Mutating a minibinder against YfiB

The target is the outer-membrane lipoprotein YfiB from Pseudomonas aeruginosa.

Target sequence: CQTKPPQTGLSAEQIAVLQEQGFELRDEGWEFGMSSKVLFGNNLDRLNPDSRNTLTKIARALLAVDIDKVRLEGHTDNYGDEGYNQKLSERRAESVAAVFREAGMPAANIEVRGLGMSKPVADNKTRAGRSENRRVAIIVPAE

Starting binder sequence: SLKNRLIKIFKKISKKDAEKVGEAMEEADNYEDLIKRAVKELRKAKSVSDKDIEVIKEMLRKVDDEEEIINFFGQLAYSGSKNLEKLLKTLLQ

Predicted starting complex, target first:
């Protein structure tokens, strides 16, 4: 048999669950983004009940296949003060982190980053693009 | 212009009052309810008149986007009148 390099990171079962949950492979790992509108509605950083339920289900699905390490990145559009946006994005990511902790993910394995407006994914010149940039990303490292 | 009128009005609104308006709008069920809640809180502010409130209502109807307007008041509550012209320019484009 031909020896293959050791597979680092995730098993086939783990990848299948990530794909089932809607994660997509990106440069930094398997990523799932949720818009701020879906997560918080009109609130700045308080999750609505439907989003808490969705996040709990995601966390439990990950834990069921021994995925217990994530990075949560908050993002804003480029509207207003950069410092405010960084703080808001961090608070939003922390709100998601709280749900993952409550679902049983070890706190030490949850990394929270407030990235503010630094990593747009859409055109900030339009309302639709700004809406796409206002999001929280759940990242499962592929390594 | 609407922008210039709003600059004069929002310079009169304290960070604390901007925060209260934003918090009230977070509880809204829809955009018309958002306007009603914003007006209610604005009437409590000592520094704004009924005429000022009508100008703000014009702004709210022009924007017609819950997330954008709540973000504006959040920014205002944080920075006060700093960068107010830039905030309004983007909001009203």

Every structure and effect we discuss is a model's prediction, and none has been tested in an experiment.

1. Leu87Met is expected to improve binding. In the binder's sixth helix, Leu87 rests against target Tyr79 and makes a backbone hydrogen bond to it. Methionine keeps both contacts and also reaches target Gly80, perhaps because its longer, unbranched side chain follows this loop more closely. Nearby, binder Lys82 gains a salt bridge to target Asp81. We carry the mutation forward into the parent sequence, the best design so far, against which each new step is judged.

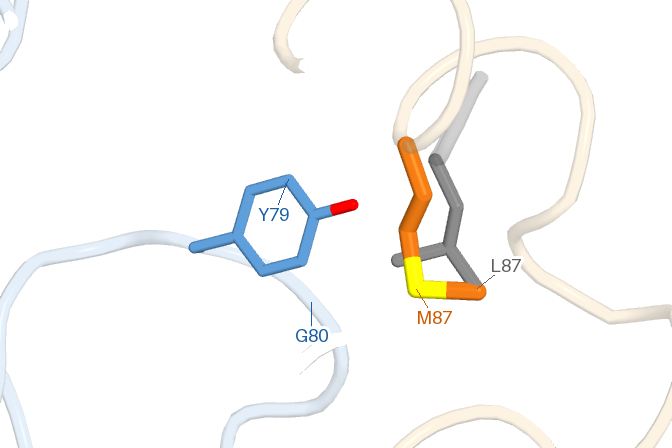
Leu87Met beside target Tyr79 and Gly80, with the old side chain in gray, the new one in orange and target residues in blue. Only one of the repeated predictions is pictured each time, with dashes for its possible hydrogen bonds; the text counts only contacts that most of the models share.

2. For Glu68Asp, the computed result is essentially unaltered binding. From the binder's fifth helix, Glu68 forms salt bridges with target Arg127, Arg130 and Arg134. The shorter aspartate holds only Arg127, which suggests that a negative charge near this cluster can serve without bridging to every arginine. The parent sequence keeps Glu68.

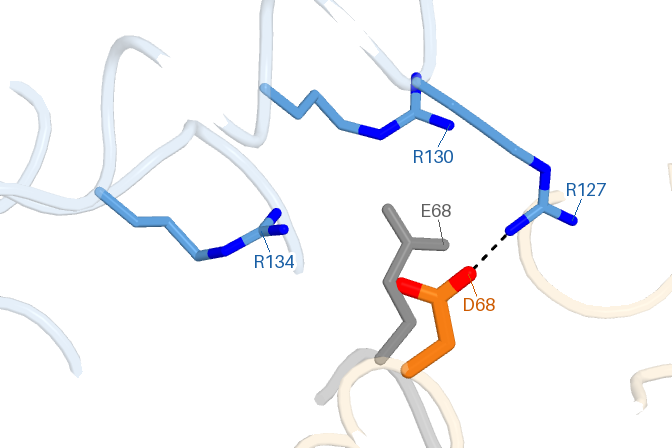
Glu68Asp with target Arg127, Arg130 and Arg134.

3. Gln75Leu is likely a major setback. Gln75, in the binder's fifth helix, hydrogen-bonds to target Asn85 and to the backbone of target Tyr79 and Asp81, while lying against Tyr79, Gly80 and Tyr84. Leucine still fits against the target at Gly80, Asp81 and Tyr84, but its side chain cannot form hydrogen bonds. Losing that polar network probably accounts for the cost, and we keep glutamine.

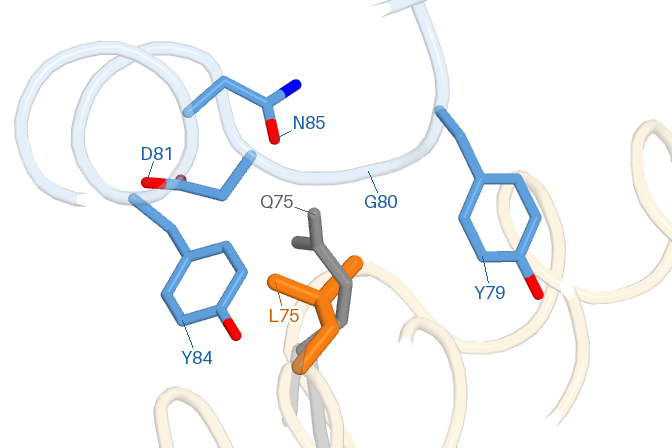
Gln75Leu among target Tyr79, Gly80, Asp81, Tyr84 and Asn85.

4. In the modelled complex, the Ala28Tyr variant binds about as favorably as the parent sequence. Ala28 sits in a binder loop and makes a backbone hydrogen bond to target Asn42. Tyrosine also hydrogen-bonds to Asn42 and leans against it, but binder Glu66 loses its own contact there. The gains and losses may simply cancel, and alanine stays.

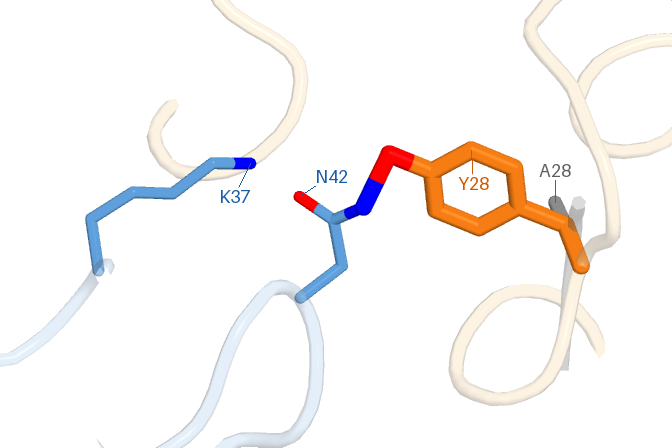
Ala28Tyr near target Lys37 and Asn42.

5. Tyr78Lys brings a probable impairment, and a large one. Tyr78, in the binder's fifth helix, spreads its ring across target Asp81, Gly83 and Tyr84. Lysine retains only the Tyr84 contact and puts a positive charge close to target Lys87. Lost packing and repulsion could both contribute, so the parent sequence keeps its tyrosine.

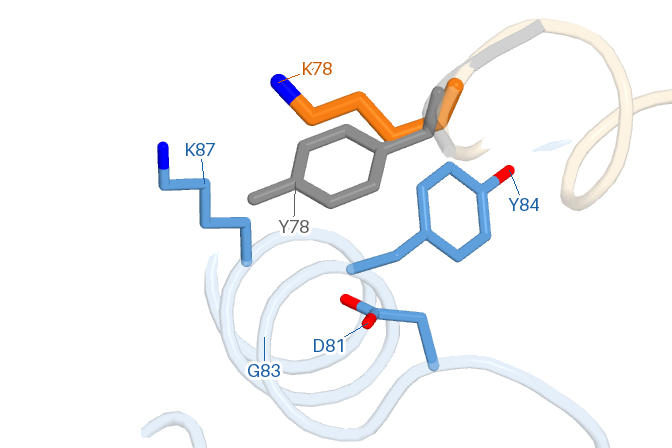
Tyr78Lys with target Asp81, Gly83, Tyr84 and Lys87.

6. In this binder, Asn4Asp is predicted to reduce binding sharply. Asn4 lies in the binder's first helix and has no lasting contact with the target, yet with aspartate there the binder can no longer be placed on YfiB with confidence. The contacts do not explain this result. We discard the mutation.

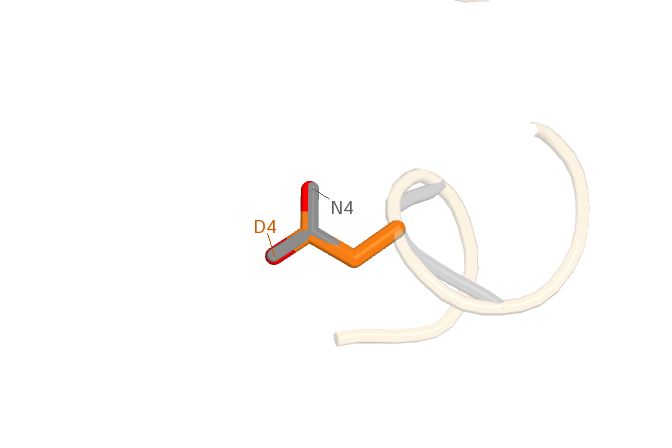
Asn4Asp, with the old binder laid onto the new pose and no target residue close enough to draw.

7. Glu66Lys is expected to leave binding about as it is. Glu66, at the start of the binder's fifth helix, pairs with target Lys37 and touches target Asn42. Reversing the charge removes the salt bridge but preserves the Asn42 contact. Binder Glu67 then picks up salt bridges to target Lys37 and Arg92, which may compensate. The parent sequence is unchanged.

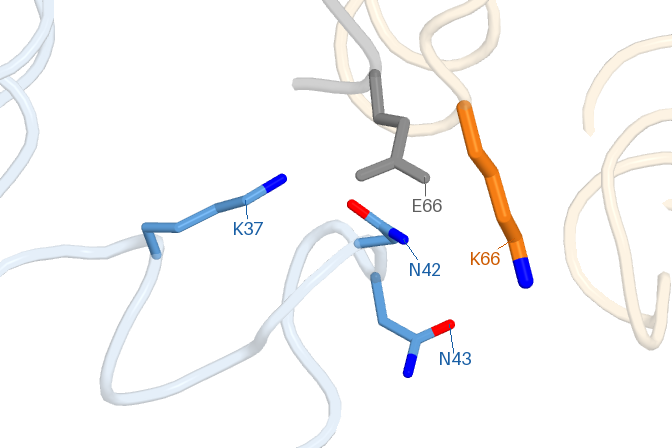
Glu66Lys beside target Lys37, Asn42 and Asn43.

8. For Glu67Gly, the computed result is weaker binding. Binder Glu67 lies against target Arg134 and forms a salt bridge with it, whereas glycine makes no persistent contact with the target. Removing that pairing is a plausible cause, and glycine's flexibility may also loosen the fifth helix. We retain glutamate.

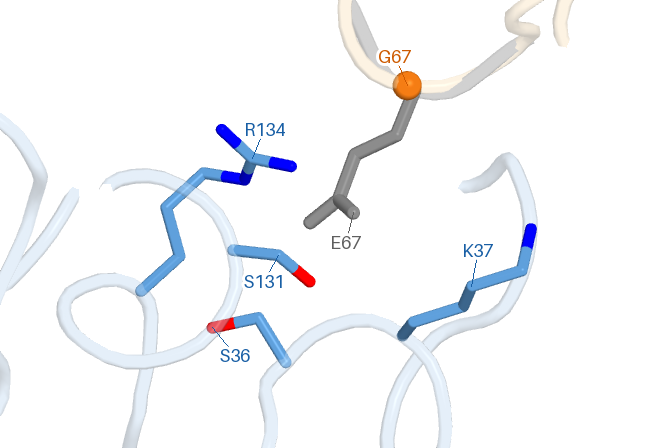
Glu67Gly with target Ser36, Lys37, Ser131 and Arg134.

9. Met87His is likely a serious setback. Like methionine, histidine makes the backbone hydrogen bond to target Tyr79 and touches both Tyr79 and Gly80, so its own contacts do not explain the drop. Elsewhere, binder Gln75 stops packing against Tyr79, and binder Glu27 and Lys82 lose their salt bridges to target Arg46 and Asp81. A rigid, polar ring may seat the binder less well than either leucine or methionine. Met87 stays.

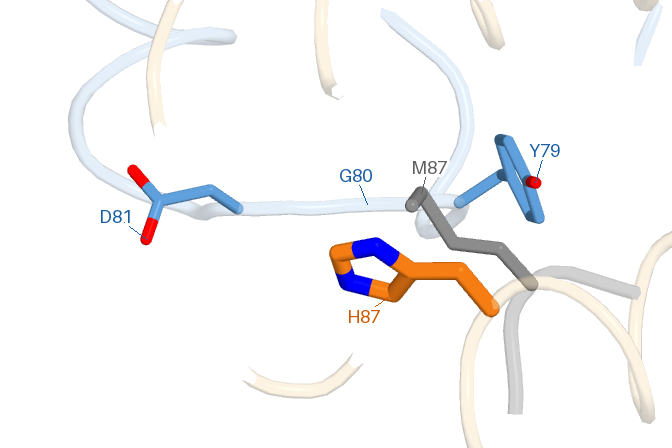
Met87His beside target Tyr79, Gly80 and Asp81.

10. In the modelled complex, the Gln75Trp variant binds far less favorably than the parent sequence. Tryptophan hydrogen-bonds to target Asp81 and meets target Tyr84 through packing and a backbone hydrogen bond. Gone, however, are glutamine's bonds to target Asn85 and the Tyr79 backbone. Taken with the leucine result, this suggests that the site favors a slender amide with well-placed hydrogen bonds, and we again keep Gln75.

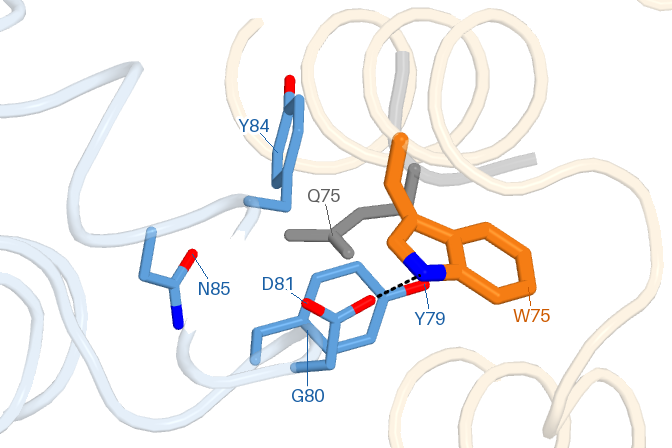
Gln75Trp among target Tyr79, Gly80, Asp81, Tyr84 and Asn85.

11. Val63Trp brings a probable slight impairment. Val63, in the binder's fourth helix, only grazes target Arg127. The variant gains a backbone hydrogen bond to that arginine, but binder Glu26, Glu27 and Ala28 lose polar contacts with target Leu44, Arg46 and Asn42, respectively. The bulky ring may shift the binder enough to give up more than it gains. Valine remains.

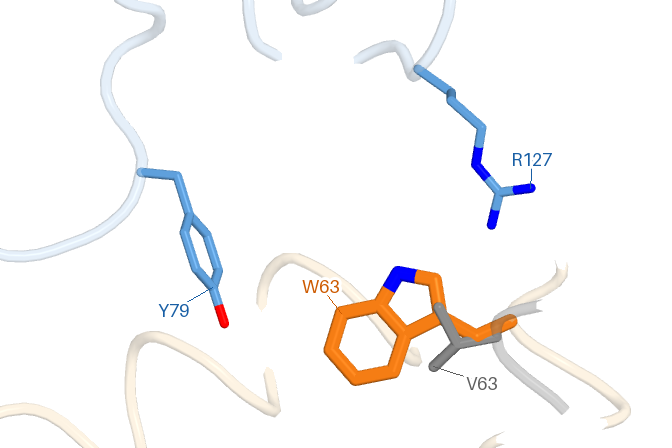
Val63Trp near target Tyr79 and Arg127.

12. In this binder, Glu66Arg makes no appreciable difference to predicted binding. Arginine trades glutamate's salt bridge with target Lys37 and its packing against target Asn42 for a hydrogen bond to Asn42. Since lysine is tolerated here too, that salt bridge appears dispensable. With nothing gained, the parent sequence keeps Glu66.

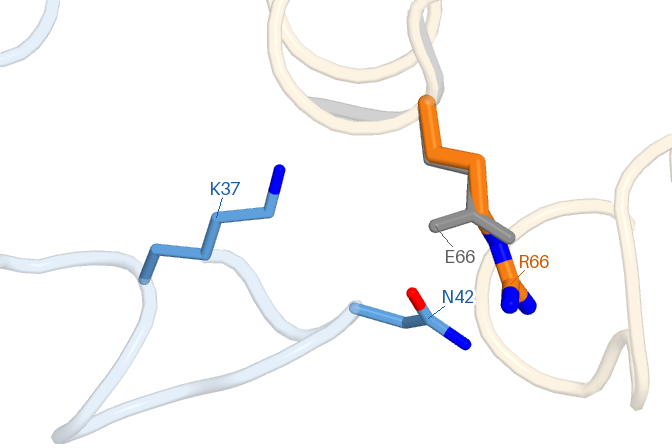
Glu66Arg beside target Lys37 and Asn42.

13. Glu26Asn is expected to leave binding much as it is. Glu26, in the binder's second helix, rests on target Asn43 and Leu44 and hydrogen-bonds to the Leu44 backbone. The shorter asparagine preserves the bond but loses the packing. New salt bridges from binder Asp65 and Glu67 to target Arg134 and Arg92 may help offset that. We do not adopt the mutation.

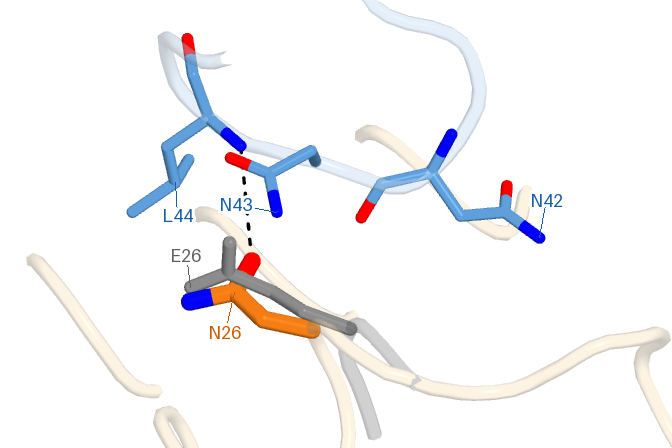
Glu26Asn with target Asn42, Asn43 and Leu44.

14. For Asn71Ile, the computed result is tighter binding. Asn71, in the binder's fifth helix, sits at the edge of contact with target Asp77, Tyr79, Tyr84 and Leu88. Isoleucine settles against Tyr79, and binder Met25 gains a backbone hydrogen bond to target Asn42. A nonpolar side chain probably suits these largely aromatic and aliphatic surroundings better than a loosely engaged amide. Ile71 joins Met87 in the parent sequence.

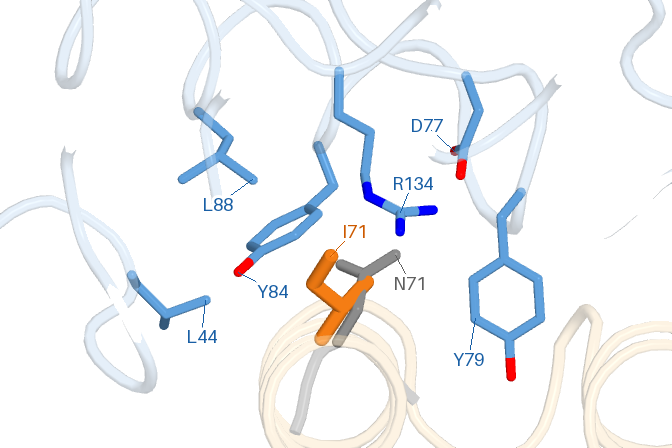
Asn71Ile among target Leu44, Asp77, Tyr79, Tyr84, Leu88 and Arg134.

15. Glu66Met is likely a wash. Methionine gives up the salt bridge to target Lys37 and only brushes target Asn42. Meanwhile, binder Asp64 and Asp65 form salt bridges with target Arg127 and Arg134, so neighboring acids may be making up the difference. Negative, positive and neutral side chains fare alike at this position, and Glu66 stays.

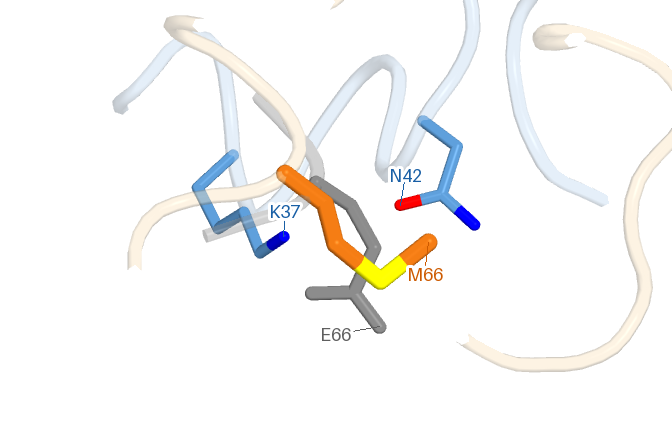
Glu66Met beside target Lys37 and Asn42.

16. In the modelled complex, the Tyr78Gln variant binds much less favorably than the parent sequence. The binder's tyrosine now covers target Asp81, Gly83, Tyr84 and Lys87, while glutamine reaches only Tyr84. Glutamine is uncharged, so repulsion cannot be the whole story at this position. What it shares with lysine is the loss of the ring's broad contact, the likelier common cause. We keep Tyr78.

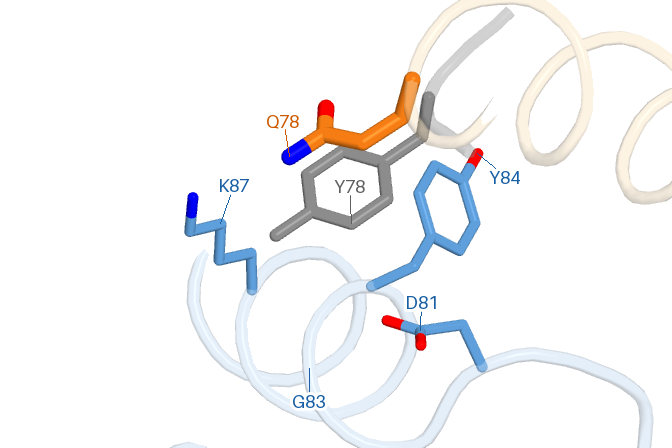
Tyr78Gln with target Asp81, Gly83, Tyr84 and Lys87.

17. Glu26Gln brings a probable improvement, though a slight one. In the current parent sequence, Glu26 touches target Asn43 and hydrogen-bonds to the backbone of target Leu44. Glutamine does both and also nestles against Leu44, while binder Asp65 gains a salt bridge to target Arg127. Since asparagine offers no gain, the benefit may come from combining a neutral amide with glutamate's reach. We carry Gln26 forward.

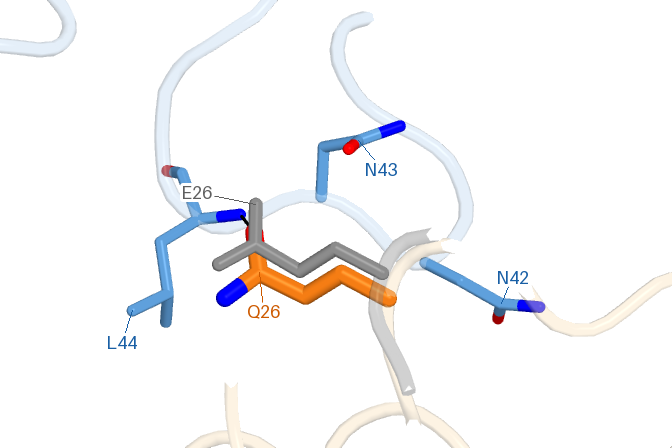
Glu26Gln with target Asn42, Asn43 and Leu44.

18. In this binder, Lys82Gln is not predicted to alter binding noticeably. Lys82, in the binder's sixth helix, forms a salt bridge with target Asp81, which glutamine scarcely reaches. The bridge between binder Glu66 and target Lys37 disappears as well. Neither pairing seems to contribute much, perhaps because water competes for these charges. The parent sequence retains Lys82.

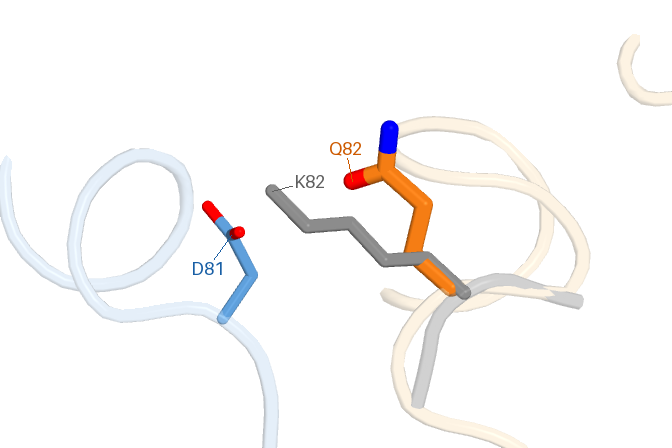
Lys82Gln beside target Asp81.

The best design overall is Glu26Gln/Asn71Ile/Leu87Met. It is predicted to bind far better than the starting binder, and its interface is modelled with confidence.

Final binder sequence: SLKNRLIKIFKKISKKDAEKVGEAMQEADNYEDLIKRAVKELRKAKSVSDKDIEVIKEMLRKVDDEEEIIIFFGQLAYSGSKNLEKMLKTLLQ

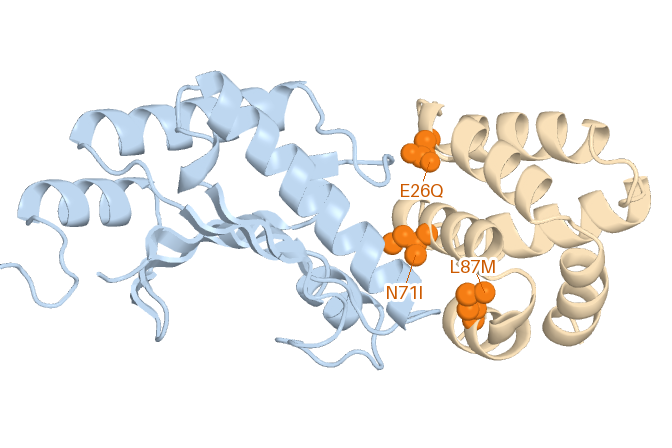
The whole final complex, with the target in pale blue, the binder in pale orange and the side chains that differ from the start as orange spheres.

So what does YfiB want from a binder? Above all, the predictions favor a close fit to the target's stretch from Tyr79 to Lys87. On the binder, that means glutamine at position 75 for its hydrogen bonds and tyrosine at 78 for its broad ring. It also means nonpolar side chains around target Tyr79, with isoleucine at binder position 71 and methionine at 87 the best of those tried.

The predictions also favor acidic side chains facing target Arg127, Arg130 and Arg134. Binder Glu67 and Glu68 supply these, joined by Asp65, and aspartate serves about equally at 68. Against target Asn43 and Leu44, glutamine at binder position 26 offers a small predicted advantage. Binder positions 28, 66 and 82 tolerate the replacements tried, so a visible salt bridge is not always an important one.

What the predictions disfavor in the binder is leucine or tryptophan at 75, lysine or glutamine at 78, histidine at 87, glycine at 67 and, mildly, tryptophan at 63. They also strongly disfavor aspartate at position 4, a reminder that a residue outside the modelled interface is not necessarily free to change.